Interviewer: The target is a deazaflavin-dependent oxidoreductase of the nitroreductase family, from Nitrososphaerota: MKFKAVLETKGRDTGKMHRVWLLAVKYEGKLYFSRRNTNSDWLKNAQKNPDVRIEFGGQSFAGRASLVSDDSLCKKISQLKYDDEKRANEPRVVLEVDYN

The starting design is a 72-residue minibinder: QSPKEDFLDAISSKLGRSAARRLLRELSDERLSKRERKAILAQYLAKYGITDDNAEEIEINFEFAFPGVEEQ

Predicted structure:
């Protein structure tokens, strides 16, 4: 299941909260965000401070972020995110957010 | 925080603050159609060499800041 959500991360240099709308994948009760490379503020911020917030469906949740190290999970998330077979099979960095 | 403020934050990290504010001012003209706003955004993305993941993220945030009829 994929949808647009806000990911809110703490700025690694400023301490200021940084909000961005992203395409999220919900899978087995957790939220996943991905991109092809690590050159992104939200990804760097979440790695430095894994206590994040997510917003979707008019609700806001505290979450704990971590990078996915399991290559088959990363591929599964890309397959859920993209209908195009080439993009679905491209390697991506995947951030997992475990939220309540 | 408003969707336009979210958009400004998202694009500032890619264009710098000055160019990002200029873009927001151009897009905020109420006489523009959604298509015209997309054209302006595309010009800025091209000028600053913004492609791939970064362009995708900016476009999502643009859609929330300037929703128009195509949002349905």
């Amino acid at each position: 299941m994929k949808f647009k959500a806000v990911l809110e991360t703490k700025g690694r240099d400023t301490g200021k909260m940084h909000r961005v709308w992203l395409l999220a994948v919900k899978y087995e009760g957790k939220l996943y965000f991905s991109r092809r490379n690590t050159n992104s503020d939200w990804l760097k911020n979440a790695q430095k401070n894994p206590d994040v917030r997510i917003e979707f469906g008019g609700q806001s949740f505290a979450g704990r972020a971590s990078l996915v190290s399991d290559d088959s999970l990363c591929k599964k998330i890309s397959q859920l995110k993209y209908d195009d077979e080439k993009r679905a099979n491209e390697p991506r960095v995947v951030l997992e957010v475990d939220y309540n | 925080q408003s969707p336009k403020e979210d958009f400004l934050d998202a694009i500032s990290s890619k264009l710098g603050r000055s160019a990002a504010r200029r873009l927001l001012r151009e897009l905020s003209d109420e006489r523009l159609s959604k298509r015209e706003r997309k054209a302006i955004l595309a010009q800025y993305l091209a000028k600053y060499g913004i492609t791939d993941d970064n362009a995708e993220e900016i476009e999502i945030n643009f859609e929330f800041a300037f929703p128009g009829v195509e949002e349905q």

Where do they meet?

Designer: Mainly along the binder's fourth helix. Its D52, D53, N54 and E57 engage the target's R35 and R36, while its I60, N61 and F64 gather around the target's W21. All structures and outcomes here are computed predictions, untested by experiment.

Interviewer: Each round alters the template, the best design so far. My colleague expects N54D to weaken binding. Do you agree?

Designer: No, predicted binding is stronger, and N54D enters the template. A hydrogen bond to the target's R35 becomes a salt bridge, suggesting that this arginine prefers a charged partner.

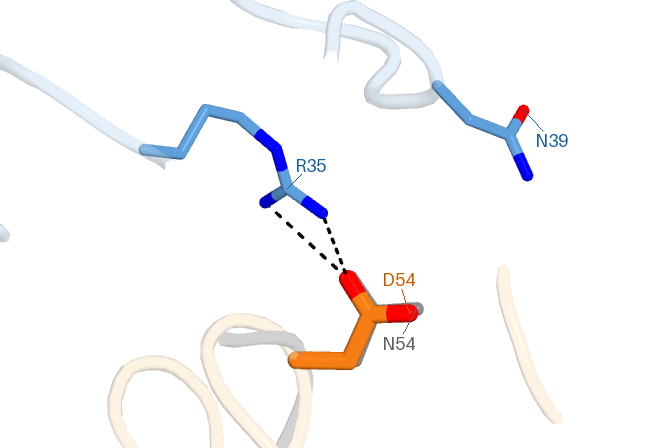
N54D beside target R35 and N39, with the old side chain gray, the new one orange and target residues blue. Only one of the repeated predictions is pictured each time, with dashes for its possible hydrogen bonds; some don't hold up in repeat predictions, and the text doesn't count them.

Interviewer: Is D52P worth synthesizing for tighter binding?

Designer: No, it is predicted to bind worse. Aspartate lies against the target's R36 and forms a salt bridge, whereas uncharged proline only grazes it. The binder's D53 picks up a bridge to R36, apparently without making up the loss.

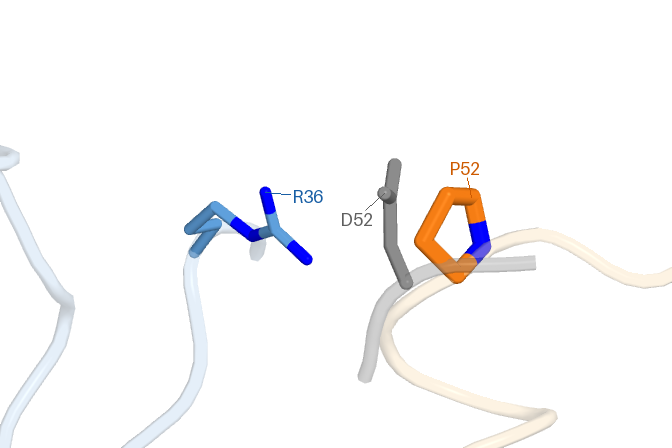
D52P beside target R36.

Interviewer: Does E56F with E57D retain, exceed or fall short of the template's binding?

Designer: It falls far short in the prediction, with no reliable bound arrangement. In the template, E56 hydrogen-bonds to target Y82, while E57 bridges to target R35, touches L22 and hydrogen-bonds to W42. Phenylalanine cannot make the first bond, and aspartate may be too short for the rest.

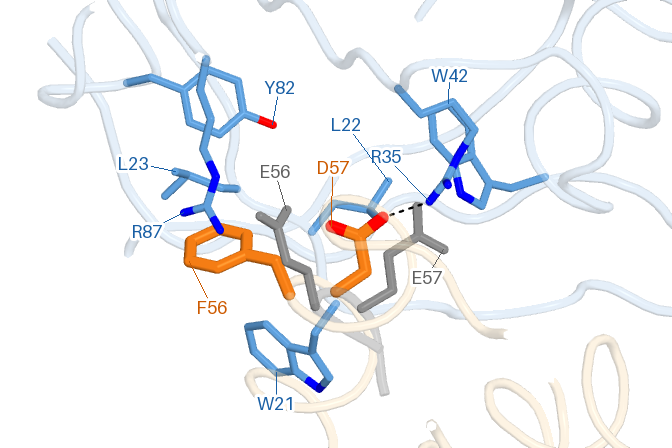
E56F and E57D among target L22, R35, W42 and Y82.

Interviewer: Does F64R bring about stronger binding?

Designer: No, modelled binding weakens. Phenylalanine rests against the target's K4 and W21; arginine keeps only W21. A positive charge may be unwelcome near that lysine.

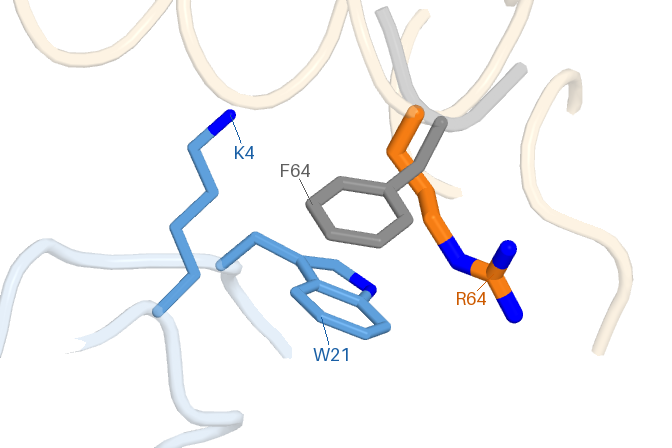
F64R beside target K4 and W21.

Interviewer: Is binding lost with D52N and D53E?

Designer: Yes, predicted binding declines. Glutamate at 53 adds a salt bridge to target R35 and a hydrogen bond to the N37 backbone, but asparagine at 52 surrenders the bridge to R36. That loss may outweigh the gains, although neither substitution appears alone.

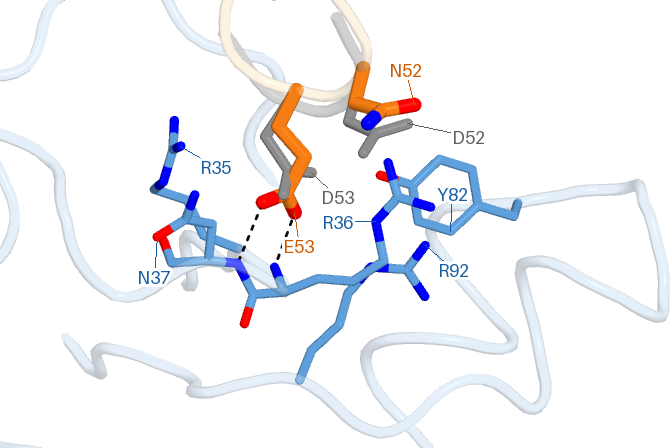
D52N and D53E beside target R35, R36 and N37.

Interviewer: Is binding impaired by D54S?

Designer: Yes, it is predicted to be. The salt bridge to target R35 reverts to a hydrogen bond, as with the original asparagine, which again points to the value of negative charge here.

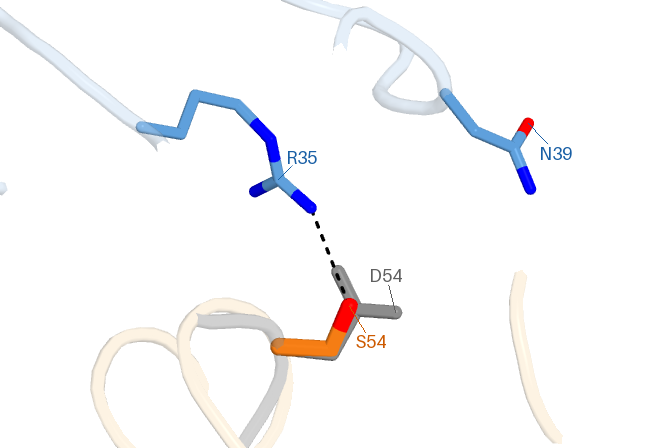
D54S beside target R35 and N39.

Interviewer: My colleague thinks D54K with F64W binds more poorly. Is that so?

Designer: Yes, far more poorly by prediction, with no dependable pose. Lysine replaces the bridge to target R35 with likely repulsion. Tryptophan could also crowd target K4 and W21, so the blame may be shared.

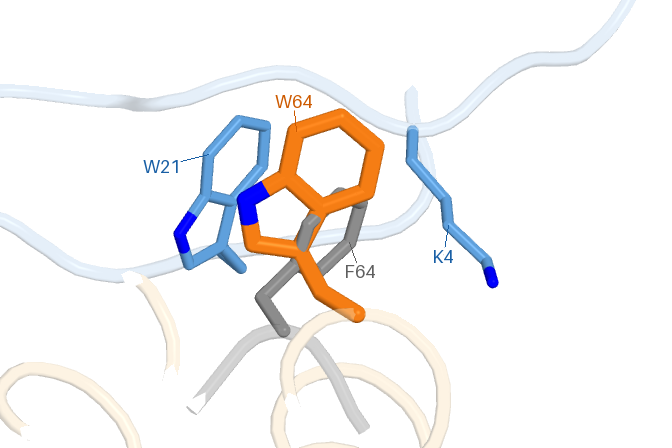
F64W beside target K4 and W21.

Interviewer: Would E56I with I60Y be worth making?

Designer: No, expected binding is far worse, and the binder's placement is uncertain. Isoleucine at 56 cannot hydrogen-bond to target Y82, and tyrosine may be too bulky for the spot where I60 nestles among target K4, W21 and L22.

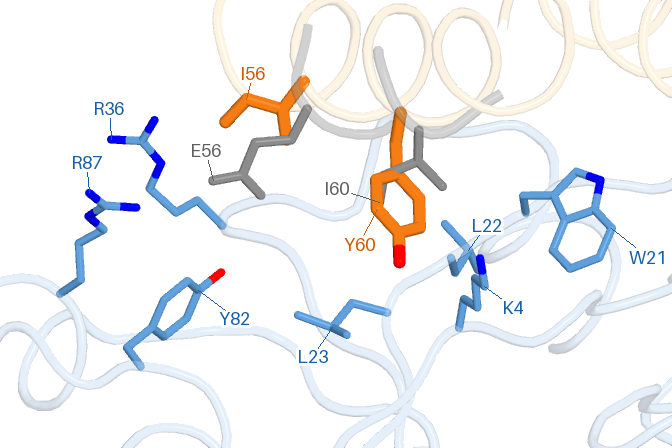
E56I and I60Y among target K4, W21, L22 and Y82.

Interviewer: How does S13R with D54K compare with the template?

Designer: It falls far short in predicted binding and finds no convincing fit. S13, in the binder's first helix, only brushes target D41. Both variants carrying D54K fare badly, making a clash of charges with target R35 plausible, though not proven.

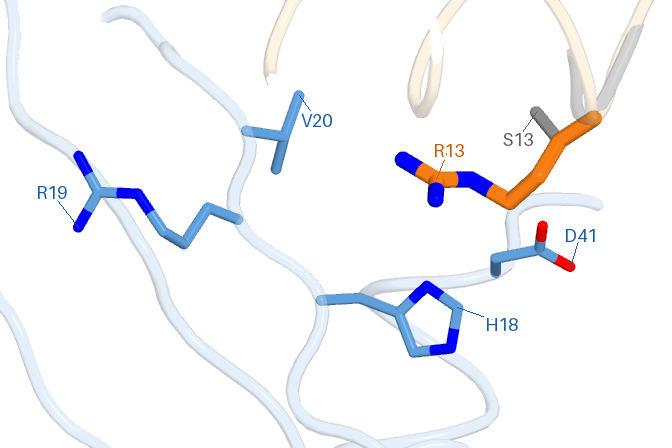
S13R, laid onto the earlier design's pose, near target R19, V20 and D41.

Interviewer: Do D53Q and E57R strengthen binding?

Designer: No, computed binding weakens sharply, leaving no trustworthy pose. The template's D53 lies against target R35 and R36 and hydrogen-bonds to the R36 backbone. Removing two acids and adding an arginine probably turns attraction to this patch into repulsion.

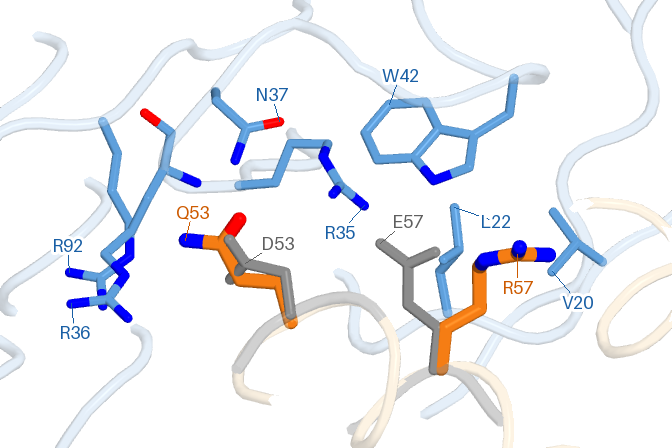
D53Q and E57R, laid onto the earlier design's pose, near target R35, R36 and W42.

Interviewer: Does N61Q cost any binding?

Designer: Yes, predicted binding declines. Glutamine keeps the hydrogen bond to the target's W21 backbone and adds contact with V20. Elsewhere, binder K14 loses its bond to the target's N39 backbone, and binder D52 no longer packs against target R36. The longer side chain may nudge the binder out of position.

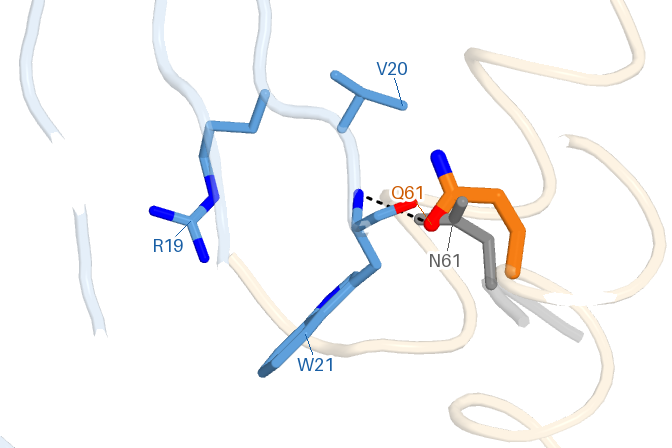
N61Q beside target R19, V20 and W21.

Interviewer: Do Q1D and E57Q impair binding?

Designer: Yes, severely in the prediction, which yields no settled complex. The template's Q1 rests on target R19. Glutamine at 57 keeps glutamate's reach but cannot form a salt bridge with target R35, so charge may matter there, though Q1D could contribute.

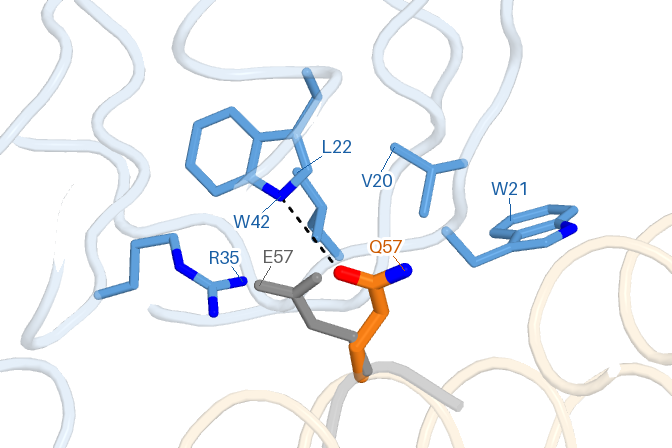
E57Q beside target L22, R35 and W42.

Interviewer: My colleague expects poorer binding from D53L with E57F. Your opinion?

Designer: The prediction agrees: far poorer, with no credible placement. Hydrophobic side chains cannot replace these acids' polar bonds to target R35, R36 and W42, which probably explains the drop.

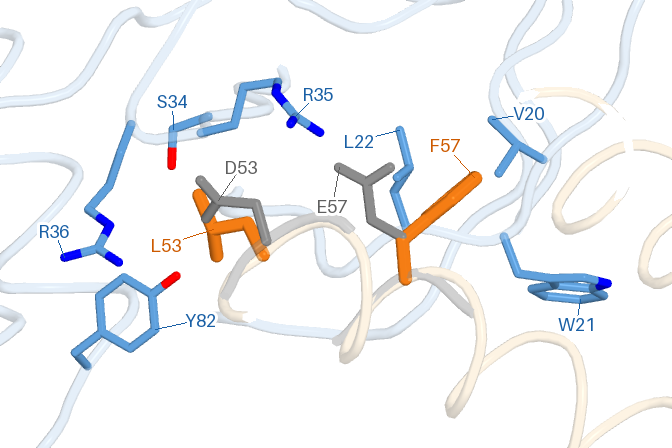
D53L and E57F, laid onto the earlier design's pose, near target L22, R35 and R36.

Interviewer: Is D53Q with D54Q a candidate for synthesis?

Designer: No, it is expected to bind far worse, and its pose is unresolved. Glutamines can still hydrogen-bond, but two negative charges facing target R35 and R36 disappear. Polarity alone seems insufficient.

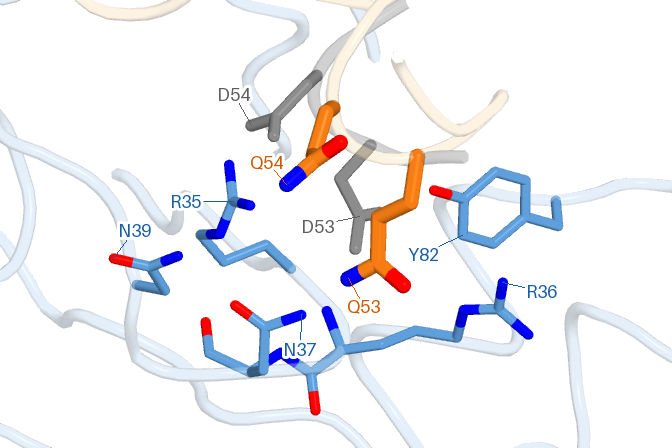
D53Q and D54Q, laid onto the earlier design's pose, near target R35, R36 and N37.

Interviewer: Does D52G with D53N match, beat or trail the template?

Designer: It trails far behind in modelled binding, without a reliable pose. Again two acids go, including one that bridges to target R36, and glycine may also loosen the start of the helix.

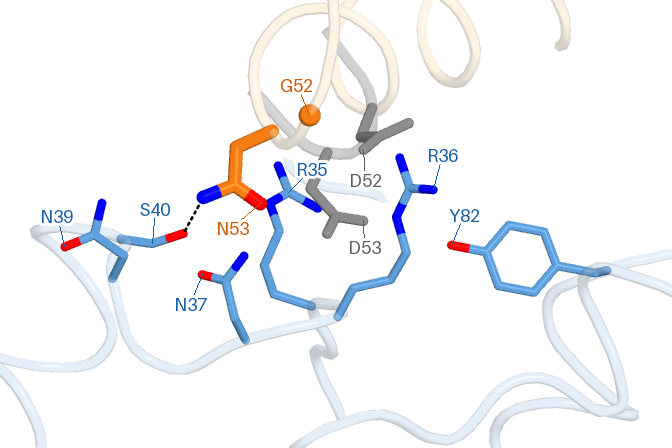
D52G and D53N beside target R35, R36 and N37.

Interviewer: Do P3S and F64M bring about stronger binding?

Designer: Yes, predicted binding is far stronger, and both join the template. Serine just reaches target W21, where proline has no lasting contact. Methionine keeps phenylalanine's contact with W21 but not K4, and binder I60 gains target L23. A flexible hydrophobic side chain may let the helix settle, but these modest changes hardly explain so large a gain, and neither substitution can take sole credit.

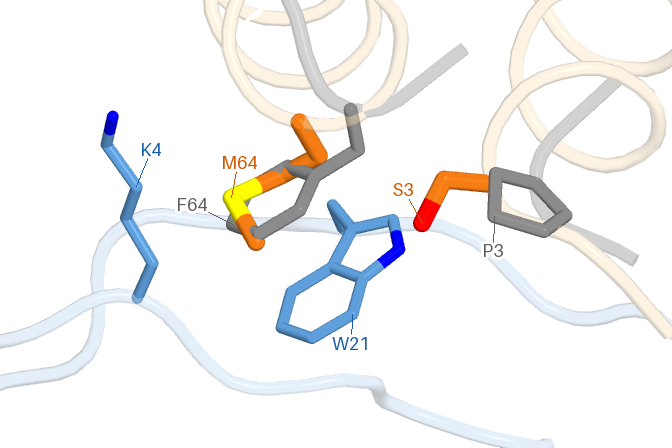
P3S and F64M beside target K4 and W21.

Interviewer: Is binding lost with S13E and E71N?

Designer: No, a gain is predicted, and both are carried forward. Where serine only skims target D41, glutamate packs against it and hydrogen-bonds to its backbone, perhaps offsetting their like charges. Binder K14 also recovers its bond to the target's N39 backbone, lost in the previous round. Loop position 71 makes no stable contact either way.

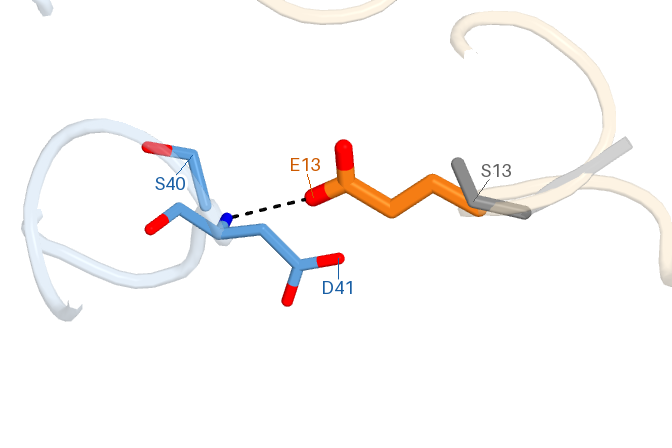
S13E beside target S40 and D41.

Interviewer: Is binding impaired by D6I and T51D?

Designer: Not at all; computed binding improves, and the template takes both. Isoleucine, in the first helix, gives up a salt bridge to target R19 and a hydrogen bond to W21, but lies along R19, V20 and W21. Binder S3 now hydrogen-bonds to that tryptophan instead. Loop position 51, previously without a steady partner, hydrogen-bonds to target N37, and binder D53 gains a bridge to R36. Either substitution could be responsible.

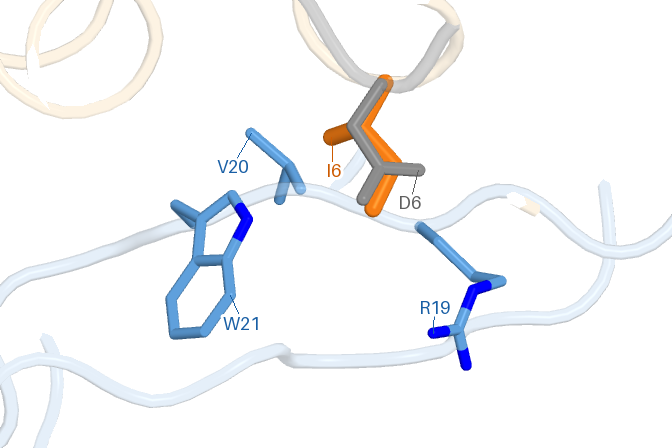
D6I beside target R19, V20 and W21.

Interviewer: Which design comes out best overall?

Designer: The one carrying P3S, D6I, S13E, T51D, N54D, F64M and E71N, with a confidently modelled interface and far better predicted binding than the start: QSSKEIFLDAISEKLGRSAARRLLRELSDERLSKRERKAILAQYLAKYGIDDDDAEEIEINFEMAFPGVENQ

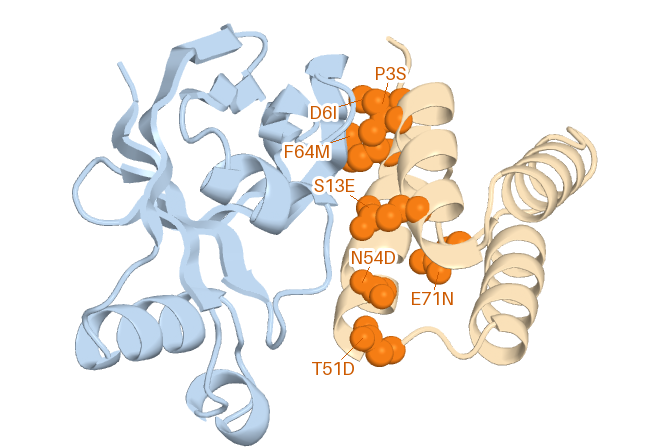
The final complex, with the target pale blue, the binder pale orange and side chains that differ from the start as orange spheres.

Interviewer: What does this target want from a binder?

Designer: The predictions favor acids facing the target's R35 and R36: aspartates at binder positions 52, 53 and 54, and glutamate at 57, which also reaches target W42. The evidence is cleanest at 54. Nearby, binder E56 pairs with target K81 and Y82.

Around the target's W21, they favor hydrophobic side chains of moderate size, the binder's I6, I60 and M64, with a short amide at 61 to meet the backbone. Hydrogen bonds from binder S3, E13 and D51 round out the interface, though of this whole group only position 61 has its preference isolated.

They disfavor neutralizing the acidic cluster, proline at 52, a longer amide at 61 and arginine at 64. Judging from paired substitutions, positive charge at 54 or 57 and a bulky aromatic at 60 are also best avoided.